The target was a TfoX family protein from Sphingobacterium.

Target sequence: MAYNNELVNRVRERLSLEDNMEVEEKKMFSGLSFLVNGKMCINISHDNLMCRYNAELEDEVSGKKGFLPMMMKGKQLKGYCYVEPSGFQKSDDFEYWIKTCLDYNPSAKASKKKM

Starting binder sequence: NKEIKRIEKELEKVADKFYKLAEKVKGKKDPKAEKLFEKLKKILRKLYNAKLKALRKKYGKDADKNKDFQKEKIELERHIMLPQIYFYINLTEN

Here is the predicted structure of the unmutated complex.
């Protein structure tokens, strides 16, 4: 099982341009997570980004090319999505997803709801 | 599938331990929380391997060349990744 190391490098390089950010990488089974200032921000799973976003932006985010909802027990886990490669092929689209995740990150909170 | 059901029961036990520990540990890198997460990853690896084996059996020896198999495999990978993300967030963030 592998995830795209080129995509990991692309995200790592982009995050390195941000000032005053603490970035940690956490290895998962079949993926890699970027934690920003102690909170999970962006993940790589297979060839996809996995993004954590402000759920209030659902209408905008869910309309973007490459968006896939994350489903848990048949119900969408709002505020989390996959993005297929078509959604970040262009550099402007990639930047959109990075900024969307970074904009949410300071206010990110864990759900107390059991899975 | 007997093996899959056994592994799913093991996962439930770890999930129960997770919820109990999460109530006590909030946003700290607790050694017990990290150890529990590593155990979760091992169980999910076993679950993935068992489900992938069943999926390969469904499609036969040319499974890797079958587009429907590849689609189901990606969906399985997403199913395995999701609990890791959700549990790690709930173990490490308030």
């Amino acid at each position: 099982m592998a995830y795209n190391n080129e995509l990991v490098n692309r995200v790592r390089e982009r995050l390195s341009l941000e000032d005053n950010m603490e970035v940690e990488e956490k290895k998962m089974f079949s993926g890699l997570s970027f934690l920003v200032n102690g909170k999970m921000c962006i993940n790589i799973s297979h060839d996809n980004l996995m993004c954590r976003y402000n759920a209030e932006l659902e209408d905008e985010v869910s309309g973007k090319k490459g968006f896939l909802p994350m489903m848990m027990k048949g119900k969408q886990l709002k505020g989390y999505c996959y993005v297929e490669p078509s959604g970040f092929q262009k550099s402007d689209d990639f930047e959109y997803w990075i900024k969307t995740c970074l904009d949410y990150n300071p206010s990110a909170k864990a759900s107390k709801k059991k899975m | 599938n007997k093996e899959i059901k056994r592994i799913e029961k093991e996962l439930e036990k770890v999930a129960d331990k997770f919820y109990k520990l999460a109530e006590k540990v909030k946003g700290k890198k607790d050694p017990k929380a990290e150890k529990l997460f590593e155990k979760l990853k091992k169980i999910l690896r076993k679950l993935y391997n068992a489900k992938l084996k069943a999926l390969r059996k469904k499609y036969g020896k040319d499974a890797d060349k079958n587009k429907d198999f590849q689609k189901e495999k990606i969906e399985l990978e997403r199913h395995i990744m999701l609990p890791q993300i959700y549990f790690y967030i709930n173990l490490t963030e308030n």

All structures and binding effects here were predicted by a model, and experiments might show otherwise.

## Mutant 1: R45K+E93P

Binder Arg45 lay against target Phe29, while Glu93 touched target Lys39, hydrogen-bonded to the Met40 backbone and formed a salt bridge with Arg52. Predicted affinity was much lower, so the starting design remained the template, the best design so far. Lys45 still reached Phe29, but Pro93 had no stable partner, making it the likelier cause.

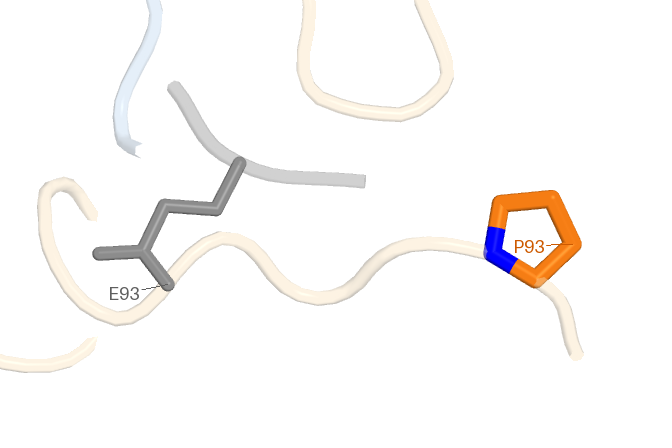
E93P, with the old binder overlaid on the new pose, the old side chain gray and the new orange; target residues, blue in close-ups, are too distant to appear. In every panel, a dashed line is a polar contact in that particular model; the description keeps to bonds found in a majority of the models.

## Mutant 2: R78P

In the binder's third helix, Arg78 paired with target Glu84 and held target Tyr82 through packing and a backbone hydrogen bond. The swap was predicted to weaken binding greatly. No reliable pose emerged, possibly because proline distorted the helix.

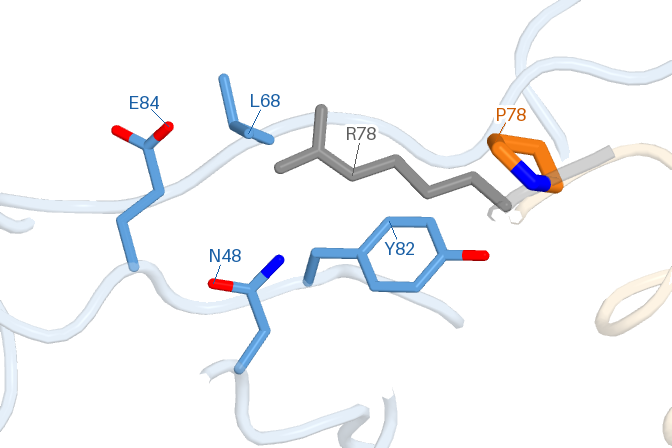
R78P overlaid on the earlier pose, with target Asn48, Leu68, Tyr82 and Glu84.

## Mutant 3: E93S

This swap isolated Glu93, the binder loop residue touching target Lys39, Met40 and Arg52. The predicted effect was negative. Ser93 met target Lys109 and Ala110 instead, and a short, neutral side chain probably could not make up for the salt bridge to Arg52.

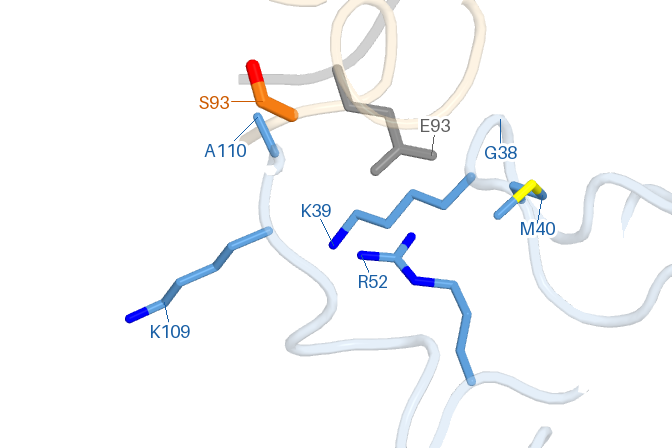
E93S with target Lys39, Met40, Arg52, Lys109 and Ala110.

## Mutant 4: F37A

Phe37, in the binder's second helix, rested on target Lys26 and Met28. The mutant was predicted to bind far more weakly. Ala37 made no lasting target contact, and binder Glu34 and Glu38 lost their salt bridges to Lys26. The ring may have supported local packing, including the binder's own.

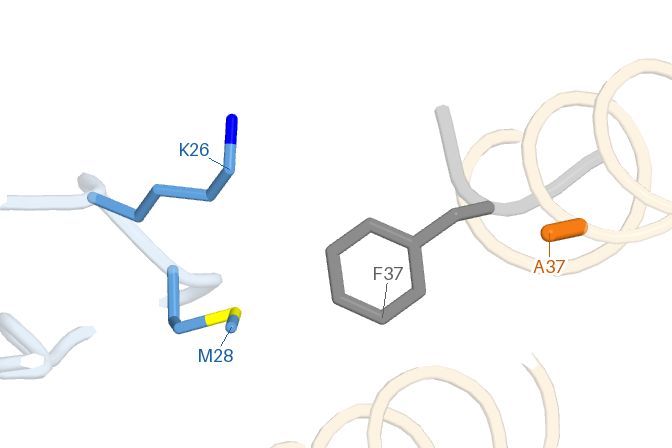
F37A with target Lys26 and Met28.

## Mutant 5: L44R+I80L

Binder Leu44 grazed target Phe29, and binder Ile80 packed against it. The pair was computed to be highly unfavorable. The binder could not be placed with confidence. A charge in this nonpolar patch may have been costly, but neither swap was tested alone.

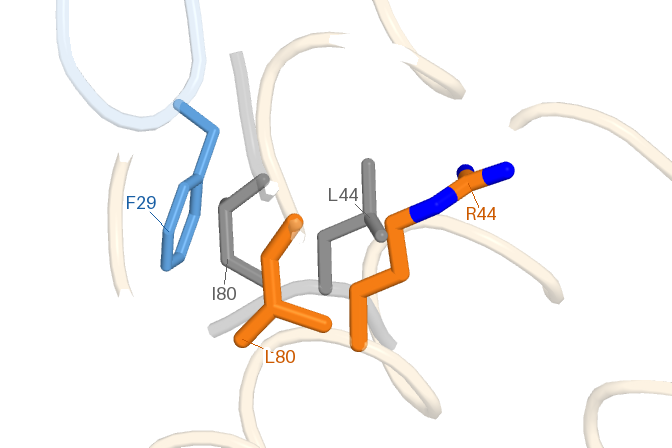
L44R+I80L with target Phe29.

## Mutant 6: E23D+P83M

Glu23, in the binder's first helix, had no stable target partner, while Pro83, in the third, touched target Met115. Predicted affinity was higher, and this mutant became the template. Met83 kept the Met115 contact, and Asp23 remained unpaired. Binder Glu77 gained packing against target Phe29 and Ser30, and binder Arg78 bonded to target Ser45, although binder Phe37 lost its contacts. Removing proline plausibly steadied the helix, but the two swaps were not separated.

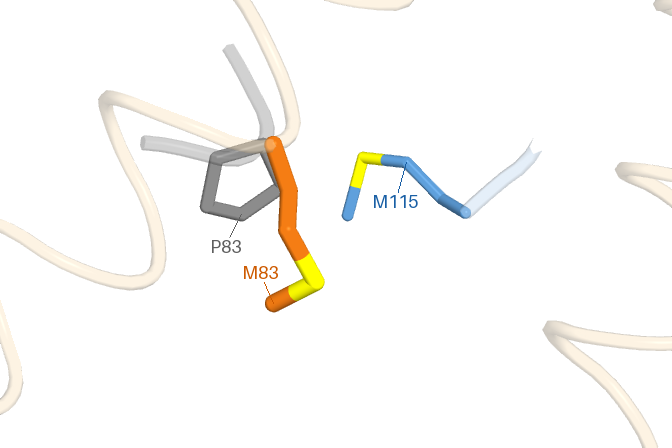
P83M with target Met115.

## Mutant 7: D16A+Q84N+I85V+N90L

Binder Gln84 touched target Met28 and the Phe29 backbone, and Ile85 sat against target Met40, Asn43 and Met50. Binder Asn90 only brushed target Ala110 and Ser111, and Asp16 had no steady partner. Together the swaps were predicted to weaken binding. Asn84 kept the backbone hydrogen bond, but Val85 reached only Met40. Valine may have left a gap, though the other swaps could have contributed.

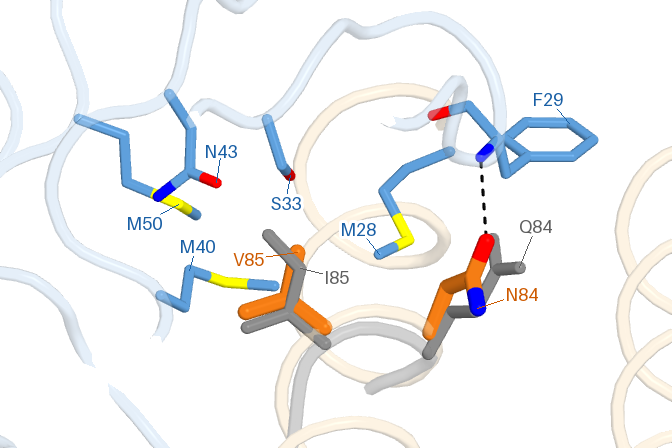
Q84N+I85V with target Met28, Phe29, Met40, Asn43 and Met50.

## Mutant 8: Y48F+E77Y+R78Q+I89V

Binder Tyr48 and Glu77 touched target Phe29, with Glu77 also reaching Ser30 and His46. Arg78 met target Ser45, Asn48 and Tyr82, and Ile89 met target Met40, Arg52, Tyr80 and Ala110. The combination was computed to be unfavorable. Phe48 kept its contact and Tyr77 gained target Met1, but Tyr77 lost the His46 hydrogen bond, Gln78 lost Asn48 and Val89 lost Tyr80. Several small losses may have added up.

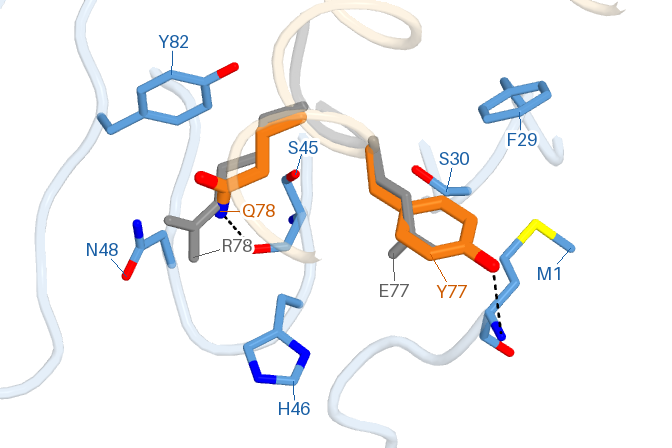
E77Y+R78Q with target Met1, Phe29, Ser45, His46, Asn48 and Tyr82.

## Mutant 9: L82F

Leu82, in the binder's third helix, lay against target Met70 and Met72. The mutant was predicted to bind more tightly and became the template. Phe82 gave up Met72 but contacted target Met50, Met70, Leu77, Tyr80 and Met115. The larger ring probably filled this hydrophobic patch better, since flexible methionines fit well around aromatic groups.

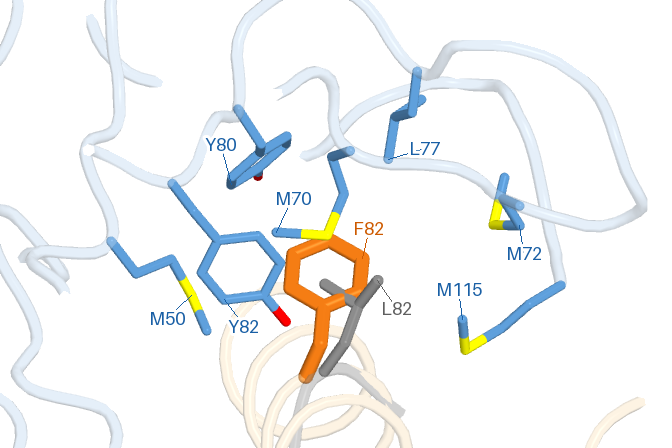
L82F with target Met50, Met70, Met72, Leu77, Tyr80 and Met115.

## Mutant 10: Y19W+D23W+I74Q+E77A

Target Lys114 touched binder Tyr19 and now formed a salt bridge with Asp23. Binder Ile74 and Glu77 met target His46, with Glu77 also reaching Phe29 and Ser30. Predicted affinity was about the same, and the template was retained. The tryptophans spread over target Lys112 through Met115 and Gln74 hydrogen-bonded to His46, while Ala77 hardly reached the target. Gains and losses may have cancelled.

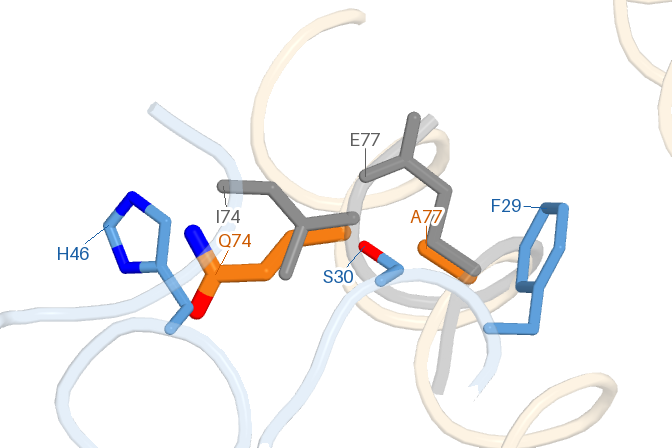
I74Q+E77A with target Phe29, Ser30 and His46.

## Mutant 11: M83L

Binder Met83 rested against target Met115. The predicted effect was neutral, so methionine stayed. Leu83 made the same contact, suggesting that either helix-friendly, nonpolar residue would serve.

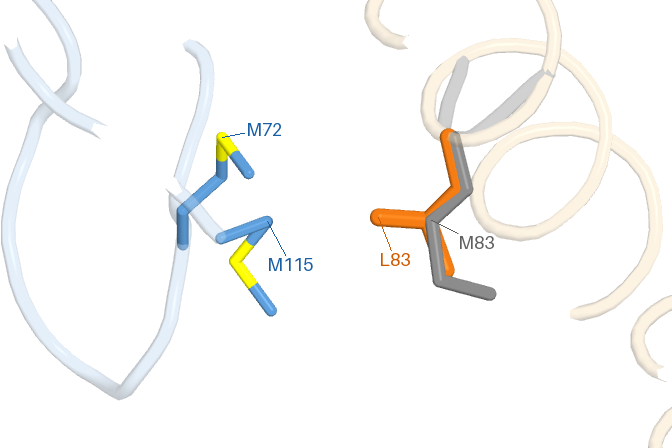
M83L with target Met72 and Met115.

## Mutant 12: R78N

Binder Arg78 contacted target Ser45, His46, Asn48 and Tyr82. Predicted affinity hardly moved, and the swap was not kept. Asn78 held hydrogen bonds to Ser45 and, through its backbone, Tyr82. Arginine's length and charge therefore seemed dispensable.

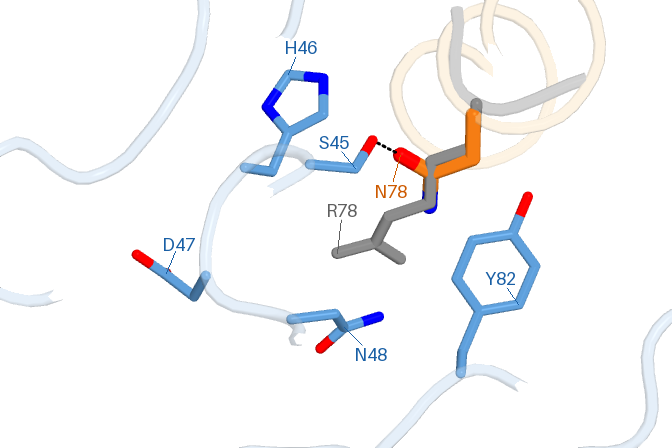
R78N with target Ser45, His46, Asn48 and Tyr82.

## Mutant 13: Y86L

Binder Tyr86 touched target Leu77, Tyr80 and Met115 and hydrogen-bonded to Ser111 and the Lys113 backbone. The swap was computed to be neutral, leaving the template unchanged. Leu86 settled against target Met72 and Tyr80, where nonpolar packing perhaps offset the lost hydrogen bonds.

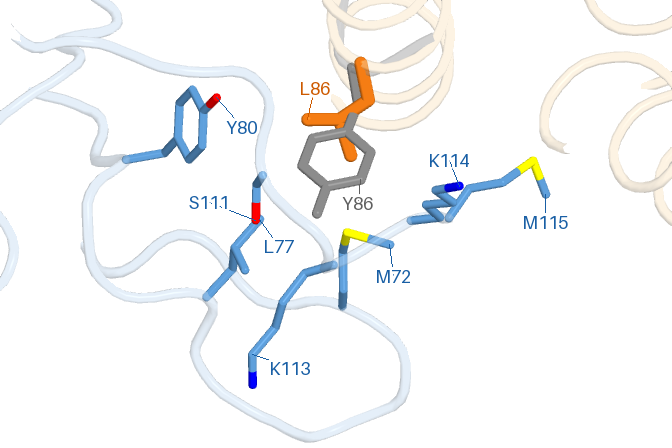
Y86L with target Met72, Leu77, Tyr80, Ser111 and Lys113.

## Mutant 14: D23E+Y86L

Binder Asp23 paired with target Lys114, and Tyr86 reached from target Leu77 and Tyr80 to the tail around Ser111. The mutant was predicted to bind about as tightly and was not adopted. Leu86 again met target Met72 and Tyr80, while Glu23 merely skimmed target Lys112. The salt bridge apparently mattered little.

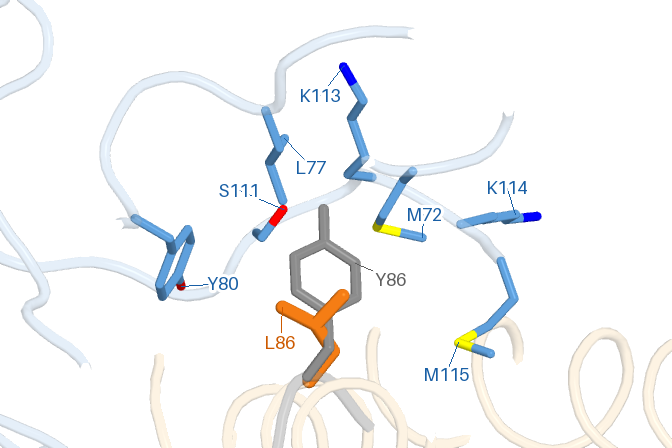
Y86L with target Met72, Tyr80, Ser111, Lys114 and Met115.

## Mutant 15: D23G+I89F

Binder Asp23 held its salt bridge to target Lys114, and Ile89 sat among target Met40, Arg52, Tyr80 and Ala110. The predicted effect was strongly negative. Gly23 had no stable contact, and Phe89 kept only Met40 and Tyr80. The ring may have fitted poorly, or glycine may have loosened the first helix.

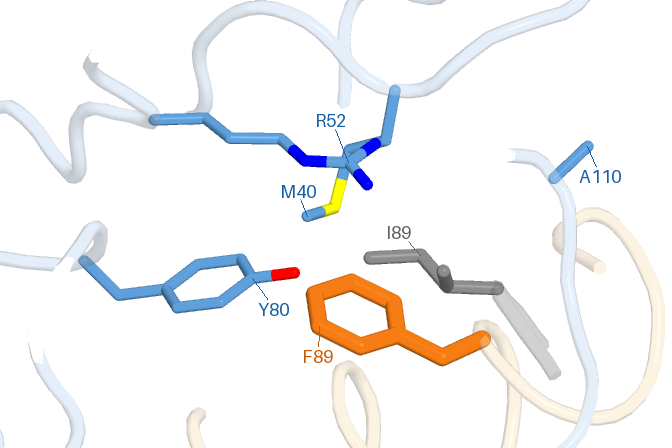
I89F with target Met40, Arg52, Tyr80 and Ala110.

## Mutant 16: I74Q

Binder Ile74 leaned on target His46. Predicted affinity was essentially unchanged, and isoleucine stayed. Gln74 touched the same histidine, so this site seemed to accept polar and nonpolar side chains.

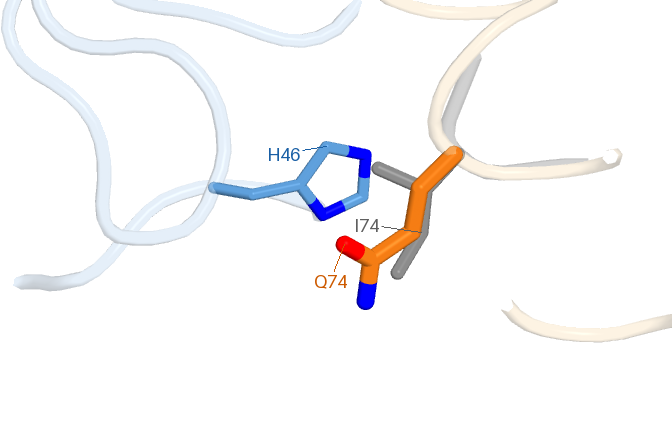
I74Q with target His46.

## Mutant 17: K53R+R78K+Q84E+Y86L

Binder Lys53 had no steady target contact. Arg78 met target Ser45, His46, Asn48 and Tyr82, Gln84 met target Met28, and Tyr86 met the target's Leu77, Tyr80 and tail. The swaps were predicted to strengthen binding, and all were carried forward.

Arg53 remained unpaired, and Lys78 kept only Tyr82. Binder Glu84 added a hydrogen bond to the target Phe29 backbone, Leu86 packed against target Met72, Tyr80 and Met115, and binder Phe82 gained Met72. Y86L alone had been neutral, so the gain presumably involved the other swaps, though none could be singled out.

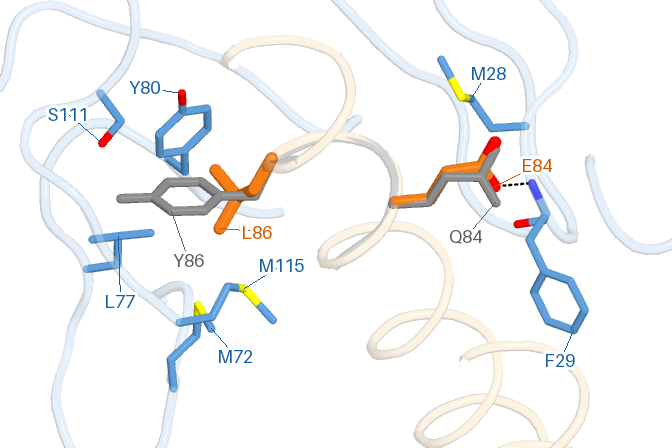
Q84E+Y86L with target Met28, Phe29, Met72, Tyr80 and Met115.

## What the predictions favored

Mutant 17 was the best design overall, with far higher predicted affinity than the start. It carried E23D+K53R+R78K+L82F+P83M+Q84E+Y86L.

Final binder sequence: NKEIKRIEKELEKVADKFYKLADKVKGKKDPKAEKLFEKLKKILRKLYNAKLRALRKKYGKDADKNKDFQKEKIELEKHIMFMEILFYINLTEN

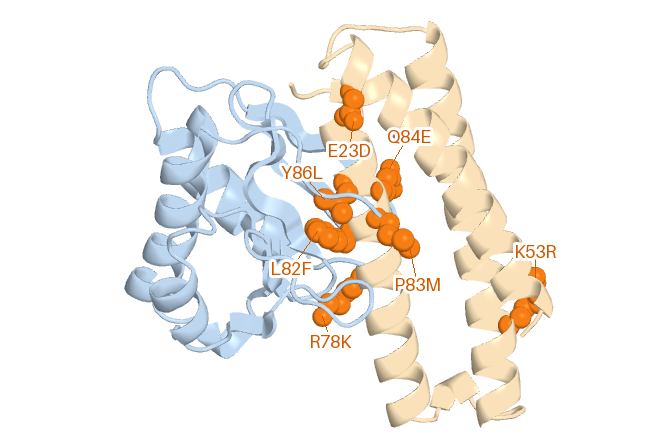
The final complex, with the target pale blue, the binder pale orange and side chains that differ from the start as orange spheres.

The predictions favored a largely hydrophobic third helix against the target's methionine-rich surface. The clearest single gain was an aromatic ring at binder position 82, facing target Met50, Met70, Met72, Leu77 and Tyr80. Binder Met81, Ile85, Tyr88 and Ile89 covered the region around target Met28 and Met40, while binder Arg45, Tyr48, Glu77 and Ile80 surrounded target Phe29. Among polar contacts, the predictions favored keeping binder Glu93 opposite target Arg52.

Other binder positions were more forgiving: 74 accepted isoleucine or glutamine, 78 arginine, asparagine or lysine, 83 methionine or leucine, and 86 tyrosine or leucine.

The predictions disfavored proline at binder position 78, serine at 93 and alanine at 37, although Phe37 lay outside the final interface. With less certainty, because these swaps came in combinations, they also argued against shrinking Ile85, resizing Ile89, or placing arginine at 44, glycine at 23 or proline at 93.